# Nanobody mutations against bacterial 8-oxo-dGTP diphosphatase

The target is a bacterial 8-oxo-dGTP diphosphatase.

Target sequence: MITVVAAIIRQDNTILLTRRKQGQWLAGYWEFPGSKLEDVETLQACLEREIHEELRLTVQAGDVVSTNIHTYDHATIRLVALETTIKEGSPVLTVHDDMAWVPVSRLLNYQLAPADIPVAQMLADR

Starting nanobody, numbered sequentially along the chain: QVQLVESGGGLVQAGGSLTLSCVASGRISSEYLIGWFRQAPGKEREFVAAIRWSDGSTNYADSVKGRFTISRDDAKNTVYLQMNSLKPEETAVYYCAAALIFGSGSQVKVEEYWGQGTQVTVSS

Computed backbone of the complex, before any changes:
Amino acid sequence: MITVVAAIIRQDNTILLTRRKQGQWLAGYWEFPGSKLEDVETLQACLEREIHEELRLTVQAGDVVSTNIHTYDHATIRLVALETTIKEGSPVLTVHDDMAWVPVSRLLNYQLAPADIPVAQMLADR
Amino acid sequence: QVQLVESGGGLVQAGGSLTLSCVASGRISSEYLIGWFRQAPGKEREFVAAIRWSDGSTNYADSVKGRFTISRDDAKNTVYLQMNSLKPEETAVYYCAAALIFGSGSQVKVEEYWGQGTQVTVSS
């Protein structure tokens, strides 16, 4: 089973979405930033490391917001979304080509990566 | 196993239009993205457009938005790429591709299949 962590990064009443760069399958899709979990990492350590690498942010991972299981013929993928607090810095794009601070009510107005849609729906329903 | 067969390539004048077709056979689940990549001489293969089989949602490379339209015919397991206002720099081999891609934070390729490619040549 592969675990992927996704960061729910808040600023005031908005949540950070980032956009995939060109040249790849999901070009132009928006996502909650995150990473595949490495062998011995905790969920929090993985998220904090990746957000620093991709966005130059120092963050603290918090509580699990949602967990979703995606099963394919050759793989099972668990997506874990975590509340995430910025401790230092402002986002700097290193691997994404755009970003937006989005009110929760408008998350579903973006073309989200399919796996992030249930996360956005759950956030919007609160 | 999925097999993909492209057709519709050819020679067209700049500003012209062309429609590519891709027939998919084999096991296609509703979770697949099916779409088009292209490779110009001396360049890396790049994403052009895709359609999600389950809900028909589409995405496009910025360079082709507004000029190219991807569509599907569910009954024929066929994907079409309508290319309008073609530019000479869009001369390339166009490949149909199908993939199961998990995307959230990171792109995980579960399955990926490629066609043999069809040549599109846009004369100036």

All structures and effects on binding described here are computed predictions, not laboratory measurements.

## G to W at position 105

In the starting design, the first incumbent, G105 of CDR3 hydrogen-bonds through its backbone to target E31. The predicted effect of G to W on binding, judged against the incumbent, is a reduction.

W105 lies against target V4, G34 and S35 and hydrogen-bonds to the backbone of V5. However, the bond to target E31 disappears, and binder V108 leaves target I77. The large ring probably makes its contacts at the cost of displacing the loop. G105 stays.

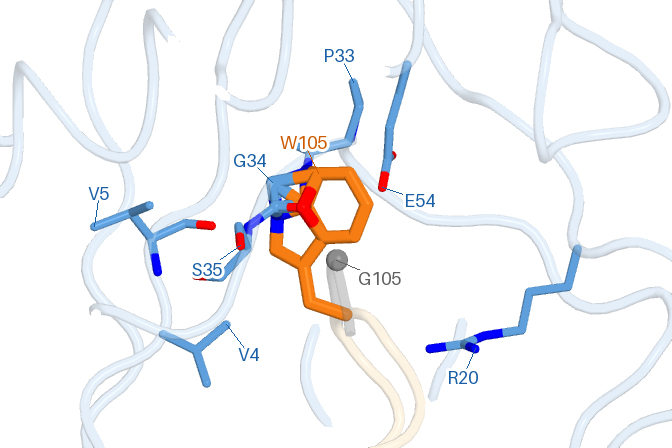
G to W at position 105 near target V4, V5, G34 and S35, with the old side chain gray, the new one orange and target residues blue. Dashes in these pictures mark polar contacts in a single prediction; the text follows the consensus of the predictions, so the two can differ.

## Y to H at position 32, L to Q at position 100, S to R at position 104

Y32 in CDR1 has no consistent contact with the target. In CDR3, L100 touches target Y72, while S104 touches target L79 and hydrogen-bonds to D116. For this mutant, the predicted strength of binding grows, and it becomes the incumbent.

Q100 keeps the contact with target Y72 and adds hydrogen bonds to the backbone and side chain of D73, a residue that H32 only grazes. R104 reaches target V4 and G34 and forms a salt bridge with D116, while binder S106 loses target S35. Pairing the target's aspartates with an amide and a positive charge plausibly explains the gain, although no mutation is tested alone.

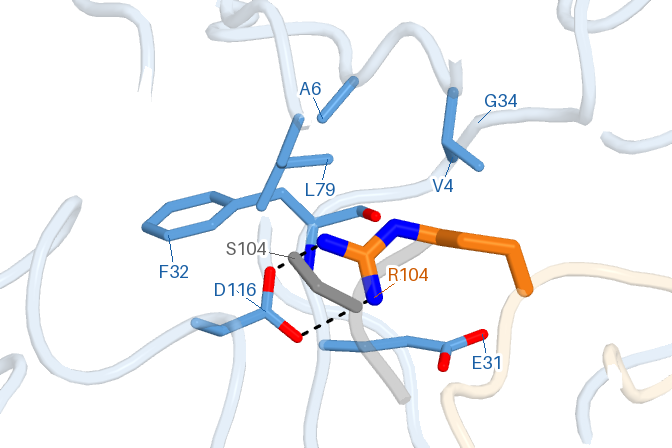
S to R at position 104 near target V4, G34, L79 and D116, with the old binder laid onto the new pose.

## K to F at position 109

K109 in CDR3 makes no lasting contact with the target. Modelled engagement of the target by the K to F mutant intensifies, and F109 is carried forward.

The new ring rests against target Y72, H74 and A75, although binder I101 loses touch with target L26. A flexible, charged lysine tends to stay in water, whereas phenylalanine likely helps by covering this partly aromatic patch.

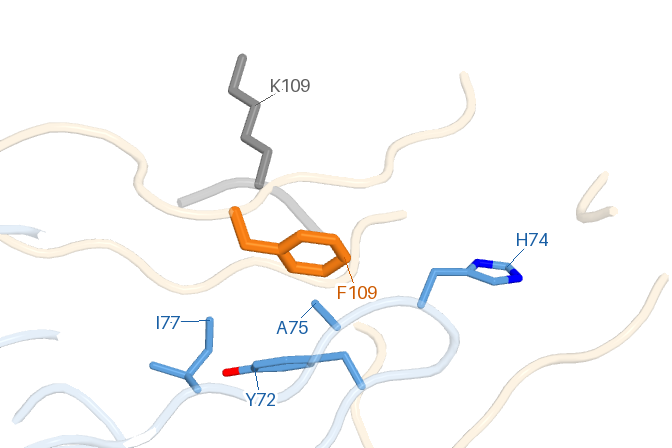
K to F at position 109, with target Y72, H74, A75 and I77.

## A to L at position 99, G to Y at position 105, E to Y at position 111

All three positions lie in CDR3. A99 touches target W25, the G105 backbone hydrogen-bonds to target R20 and E31, and E111 hydrogen-bonds to target H74 near the like charge of D73. Grafting these mutations onto the incumbent is predicted to loosen its grip greatly, and they are dropped.

The mutant cannot be placed reliably on the target, so there are no new contacts to interpret. Crowding at the two formerly small residues is a possible cause, but this mutant does not separate the three effects.

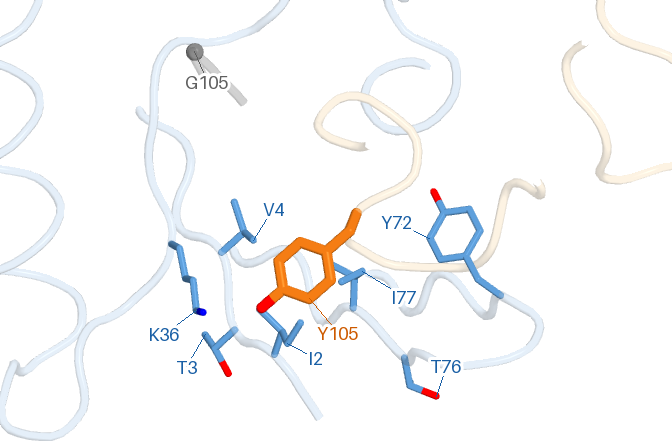
G to Y at position 105, laid onto the earlier design's pose, with target I2, V4, K36, Y72 and I77.

## E to R at position 111

E111 in CDR3 touches and hydrogen-bonds to target H74, with its negative charge close to that of target D73. The E to R mutant is classified as reducing predicted affinity, so E111 remains.

R111 still touches target H74, and binder I101 regains target L26, but the hydrogen bond is gone and no salt bridge to D73 replaces it. The bond to H74 appears to be worth more than relief from the nearby like charge.

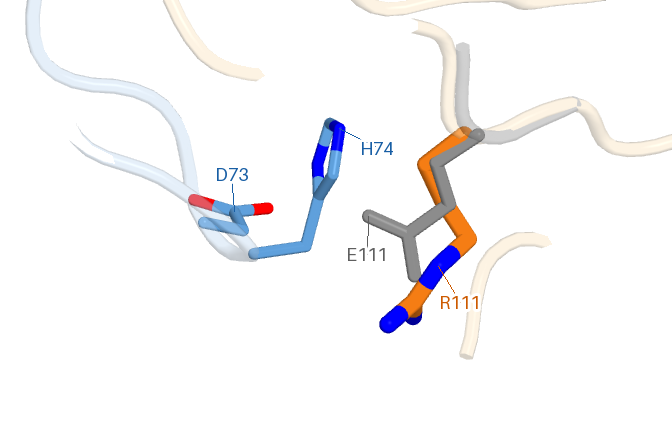
E to R at position 111, with target D73 and H74.

## A to L at position 99

A99 in CDR3 is one of the binder residues surrounding target W25. Next to the incumbent, the A to L mutant is predicted to bind far worse, and it is discarded.

No dependable binding arrangement emerges. The likely reason is that alanine leaves room for the target's tryptophan and leucine fills that room. This mutation alone would suffice to explain the loss in the earlier triple mutant, which therefore says little about tyrosine at positions 105 and 111.

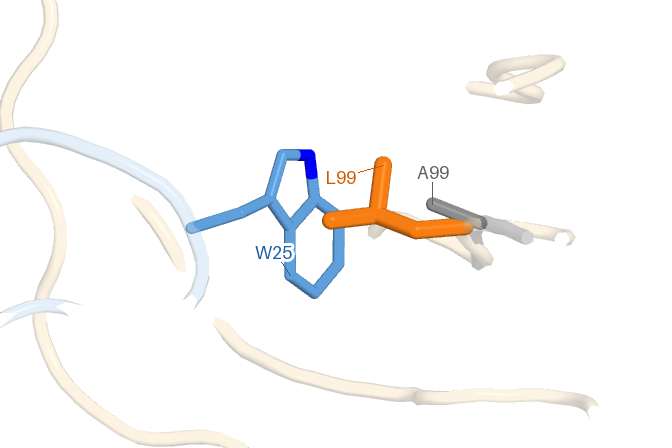
A to L at position 99, laid onto the earlier design's pose, with target W25.

## A to V at position 50, S to N at position 106

A50 in CDR2 also borders target W25, while S106 in CDR3 only brushes target R20. The computed effect of the pair on binding is a large reduction, and the incumbent stands.

V50 still touches target W25, and N106 meets target V95. Binder I101, Q107 and F109 gain contacts, but binder E31 loses target Y72, and framework F47 loses both target Q24 and its backbone hydrogen bond to G23. The branched valine may push the W25 loop away from the framework, though a contribution from N106 cannot be excluded.

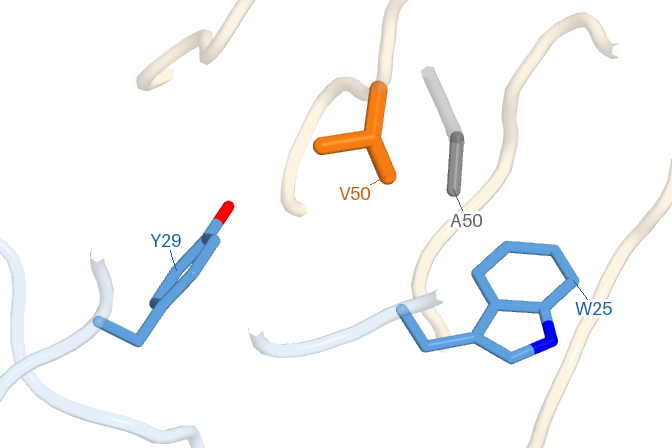
A to V at position 50, with target W25 and Y29.

## L to F at position 33, Q to Y at position 107

L33 in CDR1 contacts target W25 and L26, while Q107 in CDR3 scarcely reaches W25. For this mutant, the expected strength of binding grows, and both mutations enter the incumbent.

F33 retains the leucine's partners and extends to target Y29 and P114. Y107 settles against target V4 and K36. Nearby, binder I101 regains target L26, R104 gains target S35 and L79, and F102 gives up target H70 and L79. Both new rings plausibly cover nonpolar surface that the old side chains missed, but their separate shares are unknown.

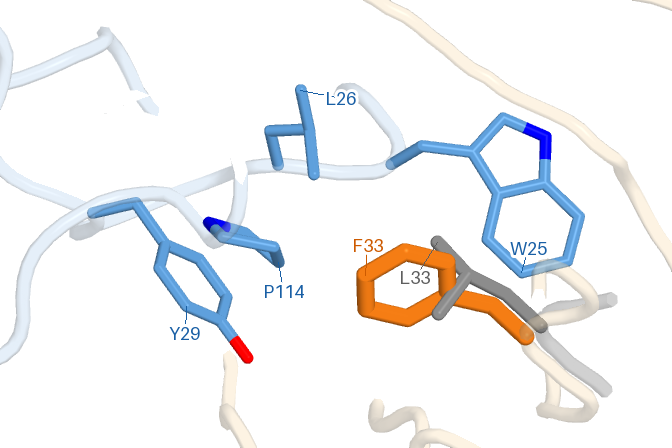
L to F at position 33, with target W25, L26, Y29 and P114.

## Y to E at position 107

The Y107 ring in CDR3 lies against target V4 and K36. Predicted engagement of the target by the Y to E mutant wanes, and Y107 is retained.

E107 hydrogen-bonds to the backbone of target K36 without forming a salt bridge, and it sits near the like charge of target E38. Binder S106 and F109 pick up contacts, but R104 loses target S35 and L79, and S106 loses its backbone bond to target E54. Lost ring packing and charge repulsion probably outweigh the additions.

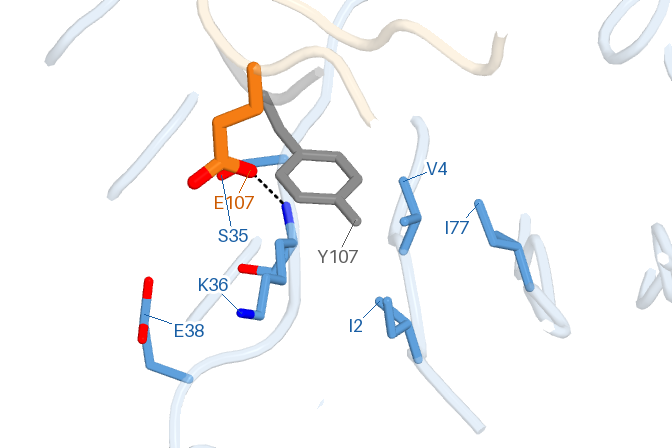
Y to E at position 107, with target V4, K36 and E38.

## F to Y at position 102, V to Y at position 108

In CDR3, F102 sits among target V4, Y72, I77 and A115, and V108 makes only marginal contact with target R20. Introducing both tyrosines loosens the incumbent's modelled grip, so neither is kept.

Y102 has the same neighbours as the phenylalanine, and Y108 reaches target Q24. Binder G105 gains a backbone hydrogen bond with target G34, while R104 loses contact with target E31. These contacts do not clearly explain the decline. One possibility is the cost of burying a hydroxyl group at position 102 in largely nonpolar surroundings.

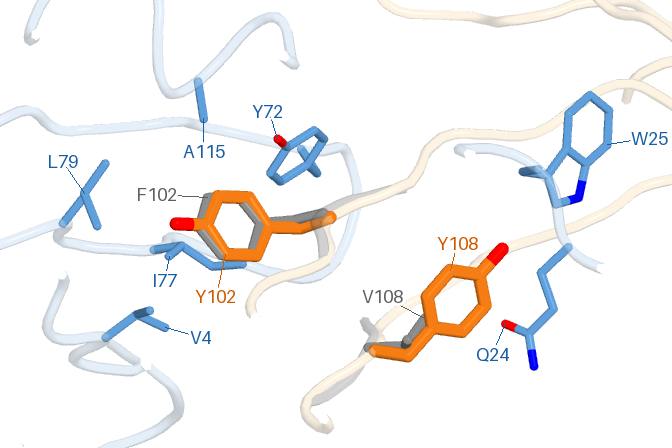
F to Y at position 102 and V to Y at position 108, with target V4, Q24, Y72, I77 and A115.

## F to D at position 33, R to Q at position 104

F33 in CDR1 covers target W25, L26, Y29 and P114. R104 in CDR3 touches target V4, E31, G34, S35 and L79, hydrogen-bonds to the F32 backbone and forms a salt bridge with D116. The prediction classifies this mutant as strongly affinity-reducing, and it is set aside.

D33 keeps only target W25, and binder F47 loses both W25 and its backbone bond to target G23. Q104 hydrogen-bonds to the target's F32 backbone and D116 but cannot form a salt bridge. Placing a charge on a hydrophobic patch and removing one beside an acid could both contribute.

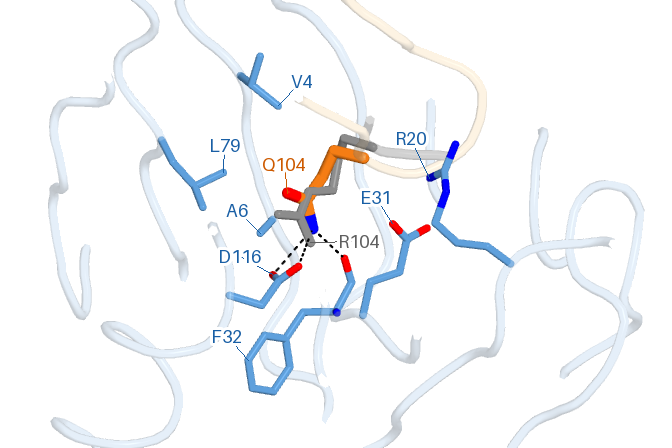
R to Q at position 104, with target V4, A6, F32, L79 and D116.

## R to P at position 104, E to D at position 111

In CDR3, R104 pairs with target D116 and reaches the F32 backbone, while E111 hydrogen-bonds to target H74. Compared with the incumbent, this mutant is expected to bind far worse, and neither mutation is adopted.

P104 touches target A115 and D116 but makes none of the arginine's polar bonds. Binder F102 and G103 gain contacts, while S106 loses its bond to target E54. Because D111 preserves the glutamate's interactions, proline is the likelier cause, through loss of the charge and perhaps restriction of the loop's backbone.

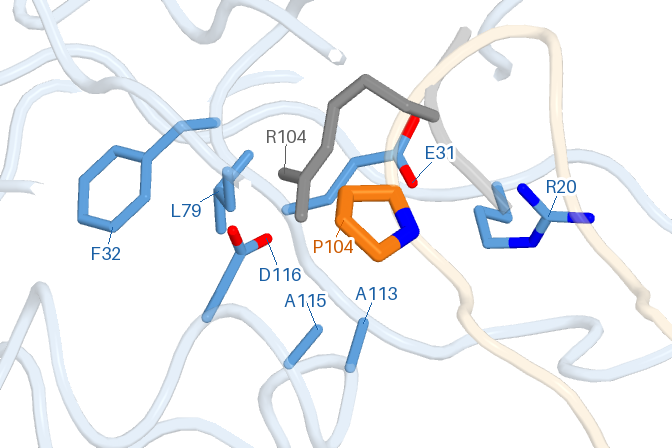
R to P at position 104, with target F32, L79, A115 and D116.

## Q to L at position 100, R to T at position 104, G to T at position 105

Within CDR3, Q100 engages target Y72 and D73, R104 forms the salt bridge to target D116, and the G105 backbone bonds to target R20 and E31. The modelled effect of these mutations on binding is a large reduction, leaving the incumbent in place.

L100 has no stable partner, and T104 offers only a backbone hydrogen bond to target R20. T105 hydrogen-bonds to target E31 and H96 and touches V95, and binder F102 regains target H70. These additions apparently fail to offset the lost bonds to both target aspartates, although replacing the glycine may carry its own cost.

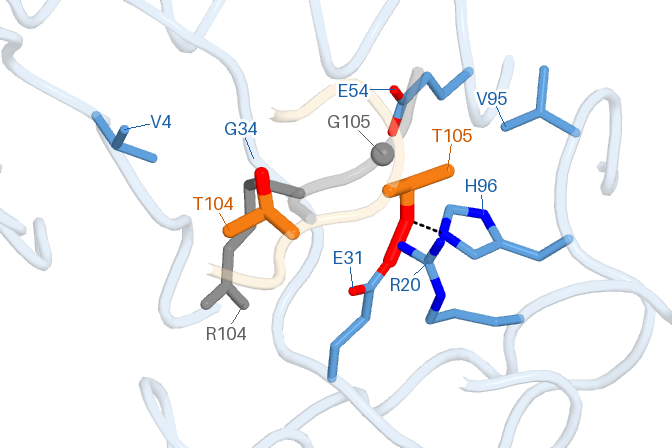
R to T at position 104 and G to T at position 105, with target R20, E31, V95 and H96.

## E to N at position 31, T to S at position 58

Binder E31 in CDR1 touches target Y72, and T58 in CDR2 hydrogen-bonds through its backbone to target Q111. For this mutant, the predicted strength of binding persists at about the same level, and the incumbent is kept.

N31 trades the Y72 contact for a hydrogen bond to the backbone of target T71, perhaps an even exchange. S58 preserves the bond to target Q111, as is reasonable for an interaction made by the backbone.

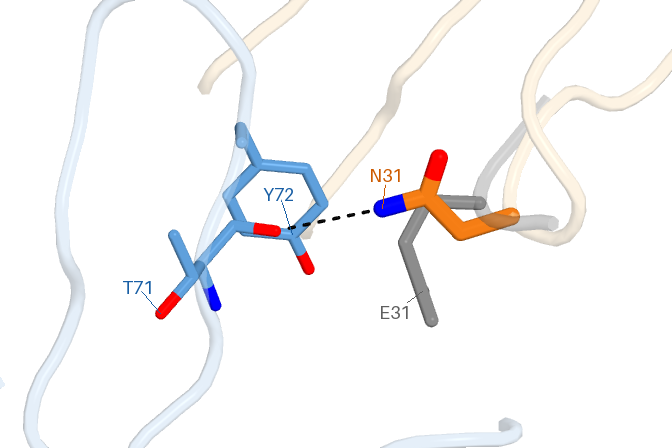
E to N at position 31, with target T71 and Y72.

## E to F at position 31, A to V at position 99, F to Y at position 102

Binder E31 in CDR1 contacts target Y72. In CDR3, A99 adjoins target W25, and F102 lies among target V4, Y72, I77 and A115. Grafting the three mutations onto the incumbent sharply loosens its predicted grip, and they are not carried forward.

The modelled complex is too uncertain for contacts to be assigned. Crowding of target W25 by V99 would fit the result for leucine at that position, but the other two mutations may also contribute.

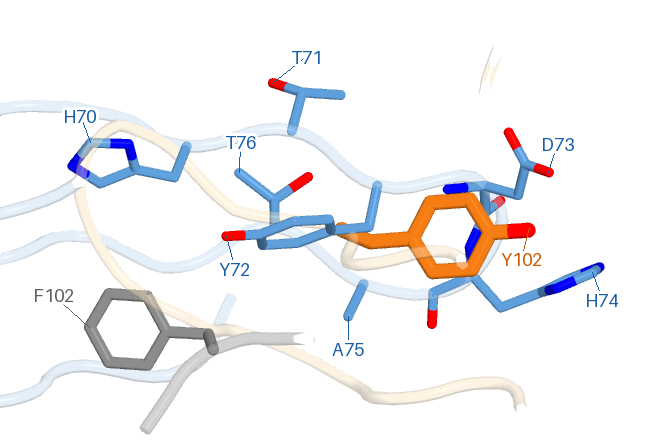
F to Y at position 102, laid onto the earlier design's pose, with target residues H70 through T76.

## The resulting design

The best design overall is the incumbent established by L to F at position 33 and Q to Y at position 107. It also carries Y to H at position 32, L to Q at position 100, S to R at position 104 and K to F at position 109. It is predicted to bind far better than the starting nanobody, and its interface is modelled with confidence.

Final sequence: QVQLVESGGGLVQAGGSLTLSCVASGRISSEHFIGWFRQAPGKEREFVAAIRWSDGSTNYADSVKGRFTISRDDAKNTVYLQMNSLKPEETAVYYCAAAQIFGRGSYVFVEEYWGQGTQVTVSS

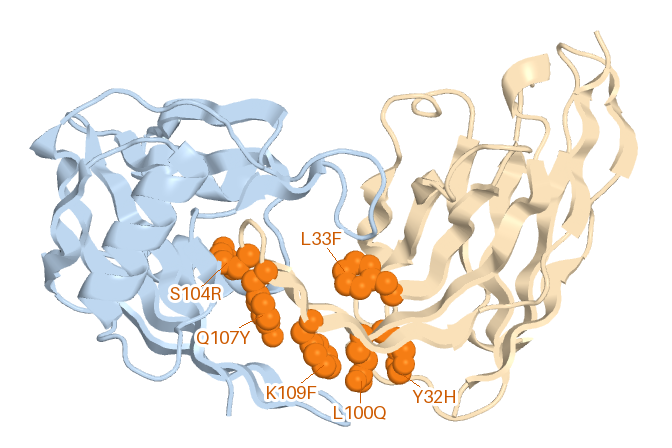
The whole final complex, with the target pale blue, the binder pale orange and side chains that differ from the start as orange spheres.

## What the target wants from a binder

The predictions favor a close-fitting pocket for target W25, lined by binder F33, F37, F47, A50, A97, A99 and I101, with a hydrogen bond from E112. Position 99 appears to need a small side chain, as may position 50, whereas position 33 accommodates a ring that reaches target Y29 and P114.

They also favor aromatic CDR3 residues over the target surface around V4, Y72 and I77. Single mutants support F109 over lysine and Y107 over glutamate, while the preference for phenylalanine over tyrosine at position 102 rests only on combined mutations. The favored polar residues are R104 for target D116 and Q100 for target D73, both inferred from combinations, and an acidic residue at position 111 to hydrogen-bond with target H74. Binder positions 31 and 58 seem to tolerate modest changes.

The predictions argue against bulk at positions 99 and 105, negative charge at position 107 and probably 33, and arginine at position 111. Every mutant that gives up R104 is also predicted to bind far worse. Added contacts alone do not ensure a predicted gain, and the favored designs add them while preserving the W25 pocket and the main polar bonds of CDR3.